A binder for this site on a RelE/StbE family addiction module toxin must cover a patch of methionine, valine and leucine while accommodating the positively charged side chains and exposed backbone around it. The starting design is an 86-residue minibinder that meets the site mainly with its fourth strand and second helix. All structures and binding effects here come from computation, not experiment.

Target sequence: MAPTTYDIYYTVQAAEARDRLDDRQRNAFDKGMAMLARDPFLSVSRPISSTGDDRTIRLTQNILVEYTVSRGRLLIFIVEVFNDKDVLITEE

Starting binder: QILLNRGGGVSIYSEEYNAGIFINKNGEPWIELYEEEEEEEEGEYERKRRIYSWLEEALYELSKEGYISESQARDLLKLAYYLLFV

The two are predicted to dock like this:
Amino acid sequence: MAPTTYDIYYTVQAAEARDRLDDRQRNAFDKGMAMLARDPFLSVSRPISSTGDDRTIRLTQNILVEYTVSRGRLLIFIVEVFNDKDVLITEE
Amino acid sequence: QILLNRGGGVSIYSEEYNAGIFINKNGEPWIELYEEEEEEEEGEYERKRRIYSWLEEALYELSKEGYISESQARDLLKLAYYLLFV
């Protein structure tokens, strides 16, 4: 079948996390979502469940996205957006 | 060109293009574009094309050296396209 585009929906928590991103990070996030909508099973995405429908993808150093795919309904639910700026330790 | 980071990650970065490709210790790859997008100006599209070409060559190099798979390189290049042109 030709490539299809999935509809993307957000949990309240994920939508709030997206809105807290600065402009540069939010732009990268939105472009990543446009790509994901056309292929939610990209090789740079990783499964976190046995079915492979629950997945993570890292879009930037600070943005890790957890999402669930409903193949039958062509839906992607963005479950969480992790911003891990506090993970980096800068060495002298 | 390819740097081995502390903690087991890998990176390749261009000062000229202010762009890089990174792989952490868990094998997660991503791209960073550090330049802010400007209004559409003469020459901006050509610069984006040059950044894209550099990313393509860098991704090929990482794949050839075994840090990412060919499919990962292809998908990262697709992401680069979205970041630059979409």

The first variant combines p.Trp30Tyr, p.Tyr34Phe and p.Tyr82Phe, and its predicted effect is neutral. On the binder's strand, Tyr30 keeps tryptophan's contacts with target Arg58, Thr60 and Gln61, and position 34 still only grazes target Arg24. On the helix, Phe82 reaches target Lys31 and Arg38 as well as Ala34 and Met35, but contacts elsewhere lapse. The starting design stays.

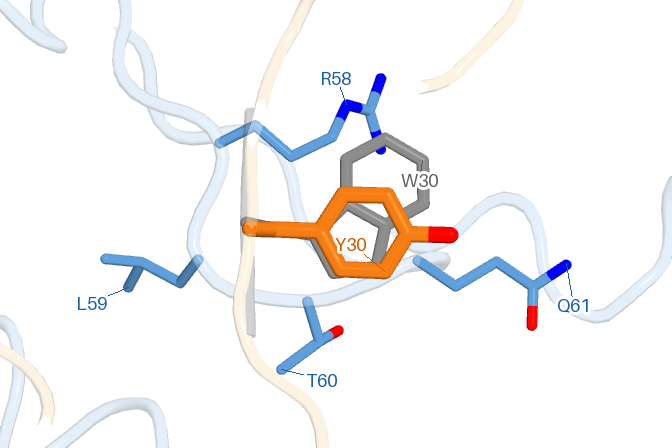
The p.Trp30Tyr change beside target Arg58, Thr60 and Gln61, with the old side chain gray, the new one orange and target residues blue. In every panel, a dashed line is a polar contact in that particular model; only those that persist from model to model count as bonds in the text.

Together, p.Asn24Gln, p.Ser71Leu and p.Leu76Phe have a strongly negative predicted effect. Helix position 71 trades a backbone hydrogen bond to target Ser43 for packing, Phe76 still meets target Val44, and Gln24 loses a marginal contact with target Arg58. The bulkier helix residues may displace the strand, which loses some packing.

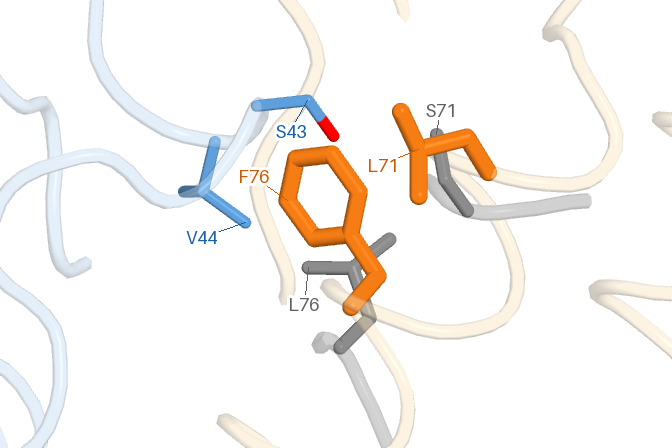
The p.Ser71Leu and p.Leu76Phe changes near target Ser43 and Val44.

For p.Glu28Thr, p.Leu33Glu and p.Leu76Phe, the predicted effect is strongly negative, and the binder cannot be placed reliably. Threonine cannot reproduce the salt bridge from strand Glu28 to target Arg58, a plausible cost. However, Leu33, whose backbone bonds to target Arg24, and Leu76, against target Val44, are replaced too.

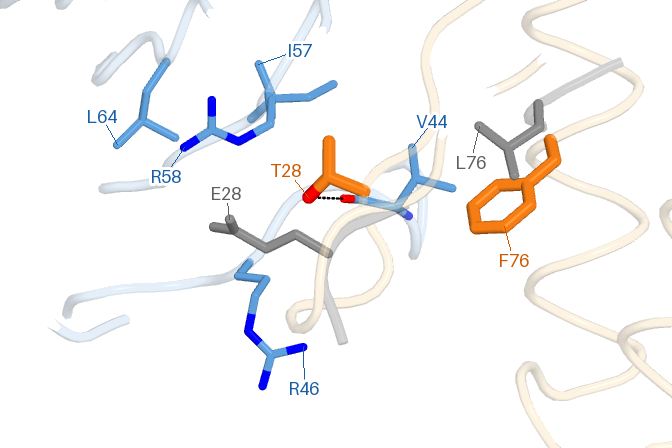
The p.Glu28Thr and p.Leu76Phe changes with target Val44, Arg46 and Arg58.

The changes p.Arg6Lys, p.Glu39Tyr and p.Gln72Ile are predicted to be neutral. Loop positions 6 and 39 make no lasting target contact. On the helix, Ile72 retains packing and a backbone hydrogen bond with target Ser43 but no longer reaches Val44.

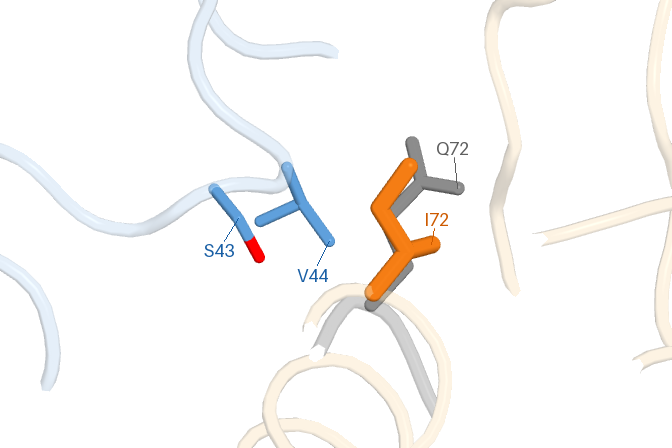
The p.Gln72Ile change beside target Ser43 and Val44.

Alone, p.Trp30Tyr has a neutral predicted effect. Either ring lies against target Arg58, Thr60 and Gln61, suggesting that a smaller aromatic face suffices, although binder Glu28 and Pro29 lose some packing.

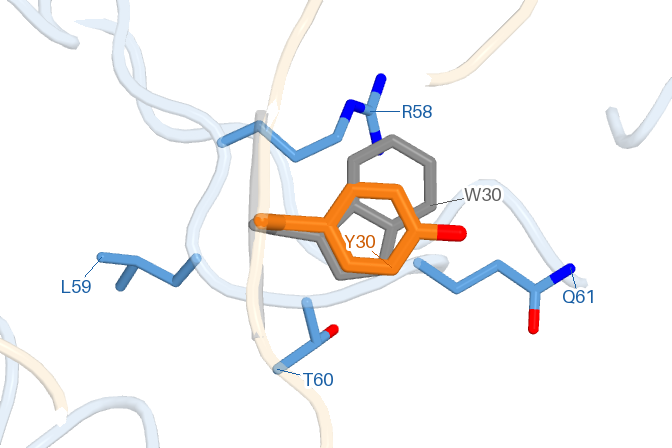
The p.Trp30Tyr change with target Arg58 through Gln61.

With p.Arg6Glu, p.Arg49Glu and p.Glu61Leu, the predicted effect is again neutral. These loop and first-helix positions do not steadily engage the target before or after, which may explain why the added negative charge brings no benefit.

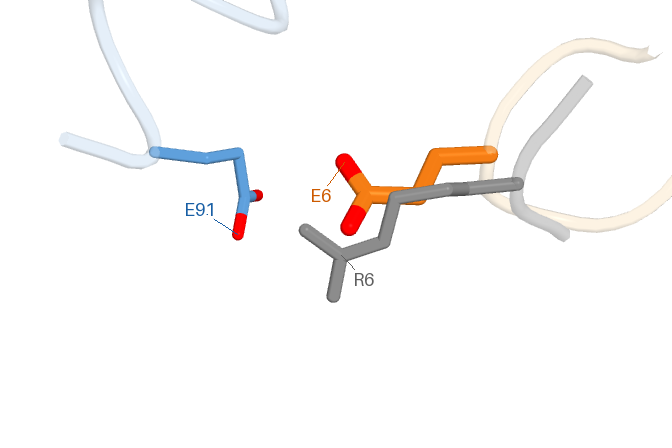
The p.Arg6Glu change and target Glu91.

Next comes p.Leu79Asn, whose predicted effect is positive. The polar asparagine rests against target Met35, as leucine did. Further along the helix, binder Leu83 exchanges a backbone hydrogen bond to target Lys31 for packing. These contacts do not clearly explain the gain, but Asn79 is carried forward in the best design so far.

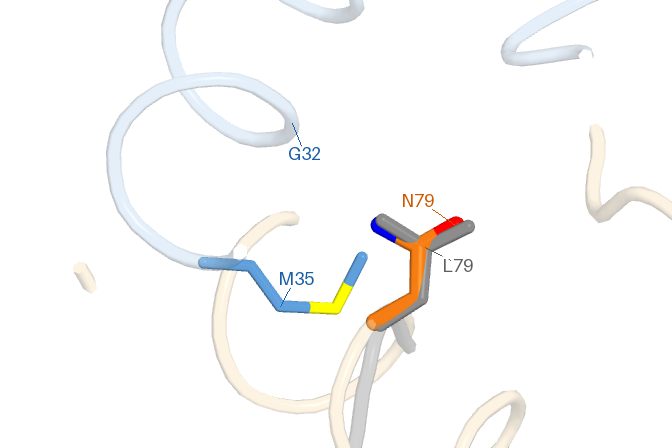
The p.Leu79Asn change near target Gly32 and Met35.

On that background, p.Asn79Met gives a neutral prediction. The longer, nonpolar side chain touches target Gly32 as well as Met35 without benefit, so polarity alone seems not to decide this position. Asn79 stays.

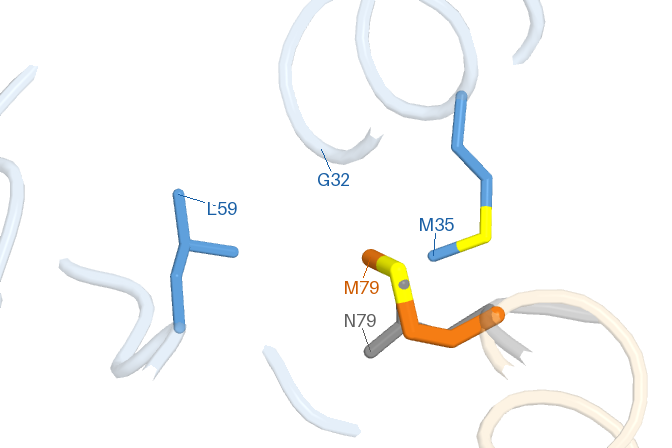
The p.Asn79Met change among target Gly32, Met35 and Leu59.

Combining p.Asn26Gln, p.Glu28Ile and p.Leu83Lys has a strongly negative predicted effect, leaving no dependable model of the complex. Previously, the backbone of loop Asn26 bonds to target Arg46, Glu28 pairs with target Arg58, and Leu83 covers target Ala28 and Lys31. Losing the salt bridge or bringing two lysines together could each contribute.

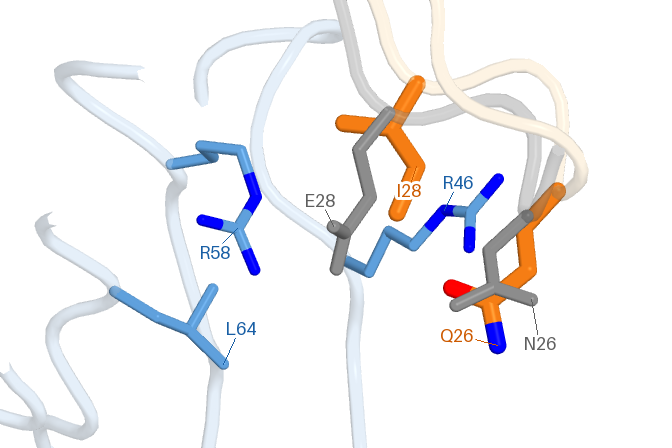
The p.Glu28Ile and p.Asn26Gln changes overlaid on the earlier pose, near target Arg46 and Arg58.

The variant with p.Pro29Ala, p.Gln72Val and p.Asn79Met is predicted to be neutral. The smaller Ala29 and Val72 both give up target Val44, while Met79 stays on target Met35. Val72 still touches target Ser43 but loses its backbone hydrogen bond. None of these changes is kept.

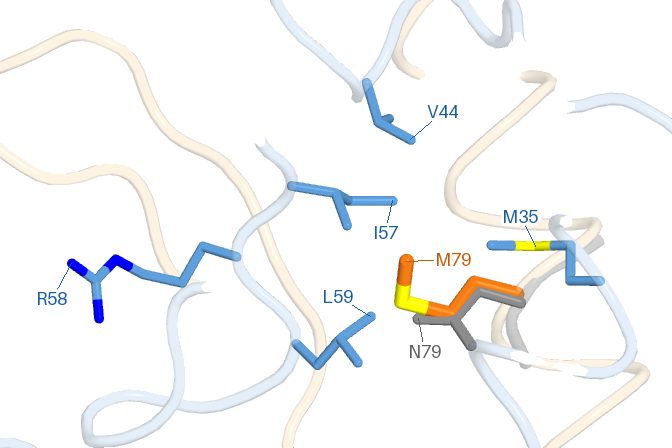
The p.Asn79Met change with target Met35, Val44 and Leu59.

For p.Asn24Trp, p.Trp30Asn and p.Lys78Ser, the prediction is strongly negative, with no reliable placement. Position 30 loses the ring that covers target Arg58, Thr60 and Gln61, position 24 gains bulk near that arginine, and position 78 loses the long chain lying on target Met35. Any of these could be responsible.

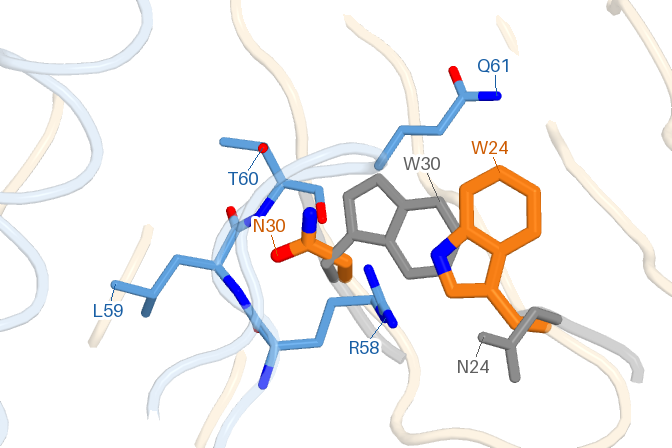
The p.Trp30Asn and p.Asn24Trp changes overlaid on the earlier pose, beside target Arg58 through Gln61.

By itself, p.Glu32Thr has a strongly negative predicted effect, and the binding arrangement becomes uncertain. Strand Glu32 forms a salt bridge with target Arg24, lies against Thr60 and hydrogen-bonds to the Gln61 backbone. Short, uncharged threonine probably cannot span these partners.

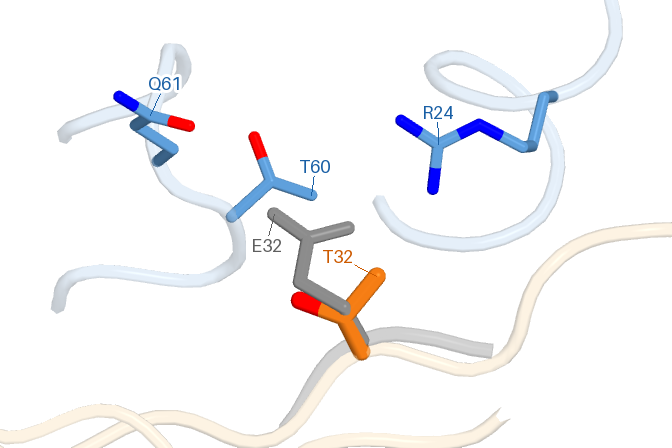
The p.Glu32Thr change overlaid on the earlier pose, with target Arg24, Thr60 and Gln61.

Introducing p.Arg6Glu, p.Glu57Gly and p.Gln72Glu gives a negative predicted effect. Glu72 keeps glutamine's contacts with target Ser43 and Val44, and the other positions make no steady ones, so contacts offer no explanation. Glycine might destabilize the binder's first helix.

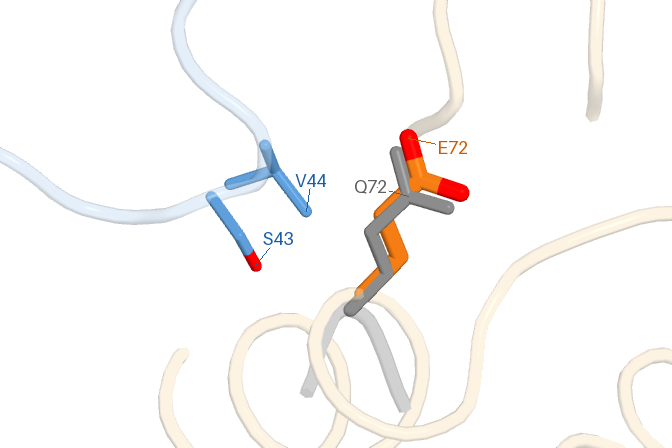
The p.Gln72Glu change beside target Ser43 and Val44.

The single change p.Lys78Leu is predicted to be strongly negative, yielding no trustworthy pose. Helix Lys78 lies against target Met35, a partner that should also suit leucine, so this contact does not account for the loss.

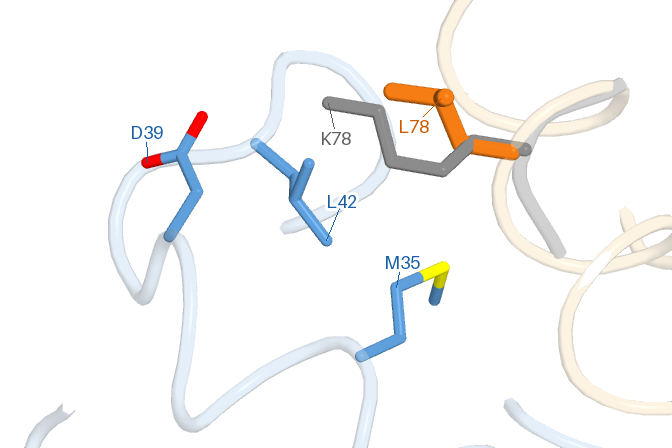
The p.Lys78Leu change overlaid on the earlier pose, near target Met35, Asp39 and Leu42.

When p.Gly27Asn, p.Gln72Val and p.Lys78Leu come together, the predicted effect is positive. Strand Asn27 preserves the backbone hydrogen bond to target Arg46, and Leu78 sits on target Met35. Val72 keeps only its packing against target Ser43, which now bonds to the side chain of binder Ser71 instead of its backbone. Since Leu78 alone is unfavorable, its effect apparently depends on the accompanying changes. All three enter the best design so far.

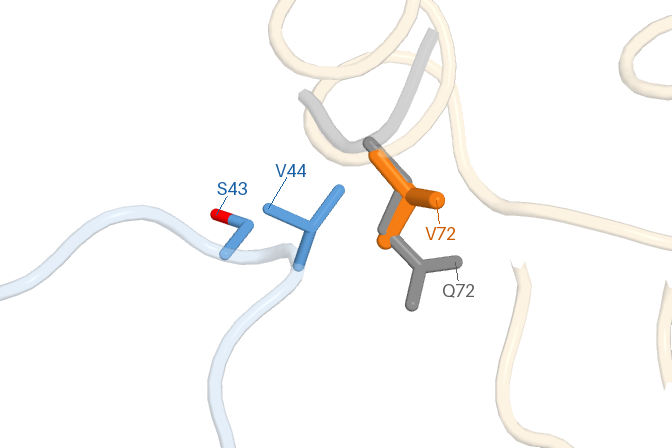
The p.Gln72Val change beside target Ser43 and Val44.

From there, p.Asn27Glu, p.Glu32Phe and p.Leu78Val produce a strongly negative prediction without a reliable complex. Phenylalanine cannot make glutamate's polar bonds to target Arg24 and Gln61, a likely cause given the threonine result. The changes facing target Arg46 and Met35 may add to it.

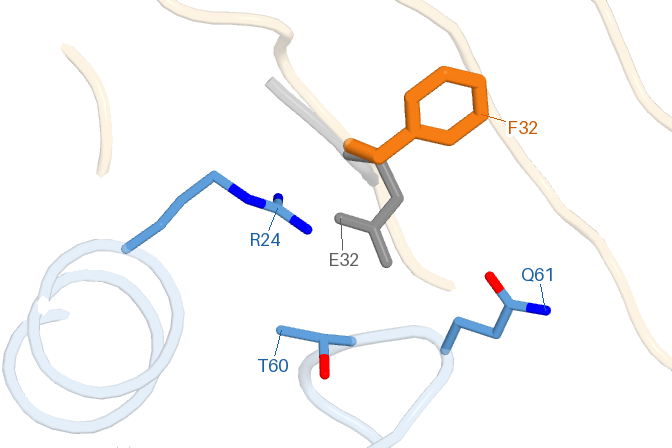
The p.Glu32Phe change overlaid on the earlier pose, with target Arg24, Thr60 and Gln61.

The predicted effect of p.Arg49Lys is negative. Both side chains are positively charged, and neither steadily touches the target from the first helix, so the interface leaves this result unexplained.

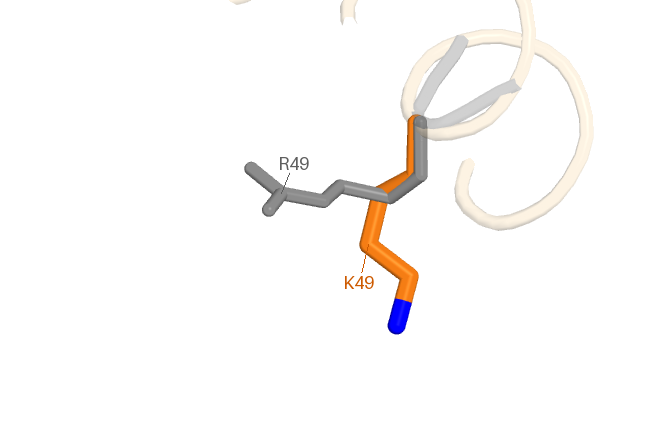
The p.Arg49Lys change, with no target residue close enough to draw.

With p.Trp30Glu, p.Val72His and p.Asp75Tyr, the predicted effect is strongly negative and the binder's position is unresolved. The ring against target Arg58, Thr60 and Gln61 disappears, and histidine adds bulk beside target Ser43. Tyrosine may also fit poorly where Asp75 nestles against target Leu42 and Val44 and bonds to the Ser43 backbone. Their separate costs are unknown.

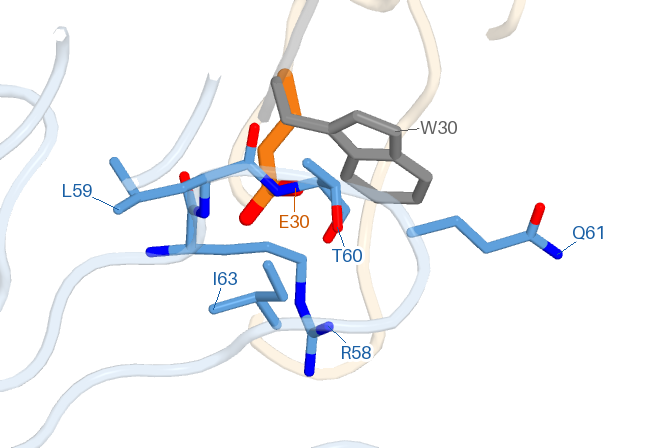
The p.Trp30Glu change overlaid on the earlier pose, near target Arg58, Thr60 and Gln61.

The reversion p.Val72Gln has a negative predicted effect. Glutamine regains target Val44 and the backbone hydrogen bond to target Ser43, while binder Ser71 returns to bonding through its backbone. Valine is therefore favored in this background despite touching less, perhaps because it seats the helix better against the target loop.

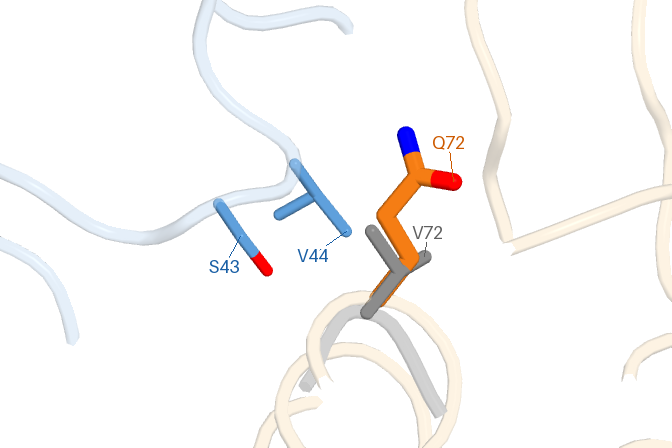
The p.Val72Gln change beside target Ser43 and Val44.

The best design overall carries p.Gly27Asn, p.Gln72Val, p.Lys78Leu and p.Leu79Asn. Their combined predicted effect relative to the start is strongly positive, and the interface is modelled with confidence.

Final binder: QILLNRGGGVSIYSEEYNAGIFINKNNEPWIELYEEEEEEEEGEYERKRRIYSWLEEALYELSKEGYISESVARDLLLNAYYLLFV

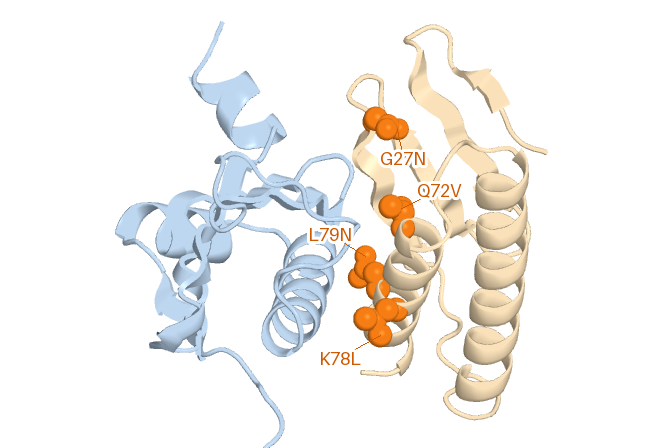
The final complex, with the target pale blue, the binder pale orange and side chains that differ from the start as orange spheres.

The predictions favor a binder whose strand offers acidic side chains to the target's arginines: Glu32 to Arg24, the best-supported requirement, and Glu28 to Arg58. Between them, binder position 30 suits an aromatic ring, either tryptophan or tyrosine, while positions 26 and 27 engage target Arg46 through their backbone.

On the binder's helix, the favored arrangement sets Ser71, a compact Val72, Asp75 and Leu76 against the target loop from Leu42 to Val44. Binder Leu78, asparagine or methionine at 79 and an aromatic residue at 82 surround target Met35, and Leu83 covers target Ala28 and Lys31. Leu78 is favored only in the company of Asn27 and Val72.

The predictions argue against replacing binder Glu32. Less directly, because the changes come in groups, they also disfavor removing Glu28 or the ring at 30, enlarging positions 71, 75 and 76, or putting a positive charge at 83. Additional contacts alone do not ensure better predicted binding.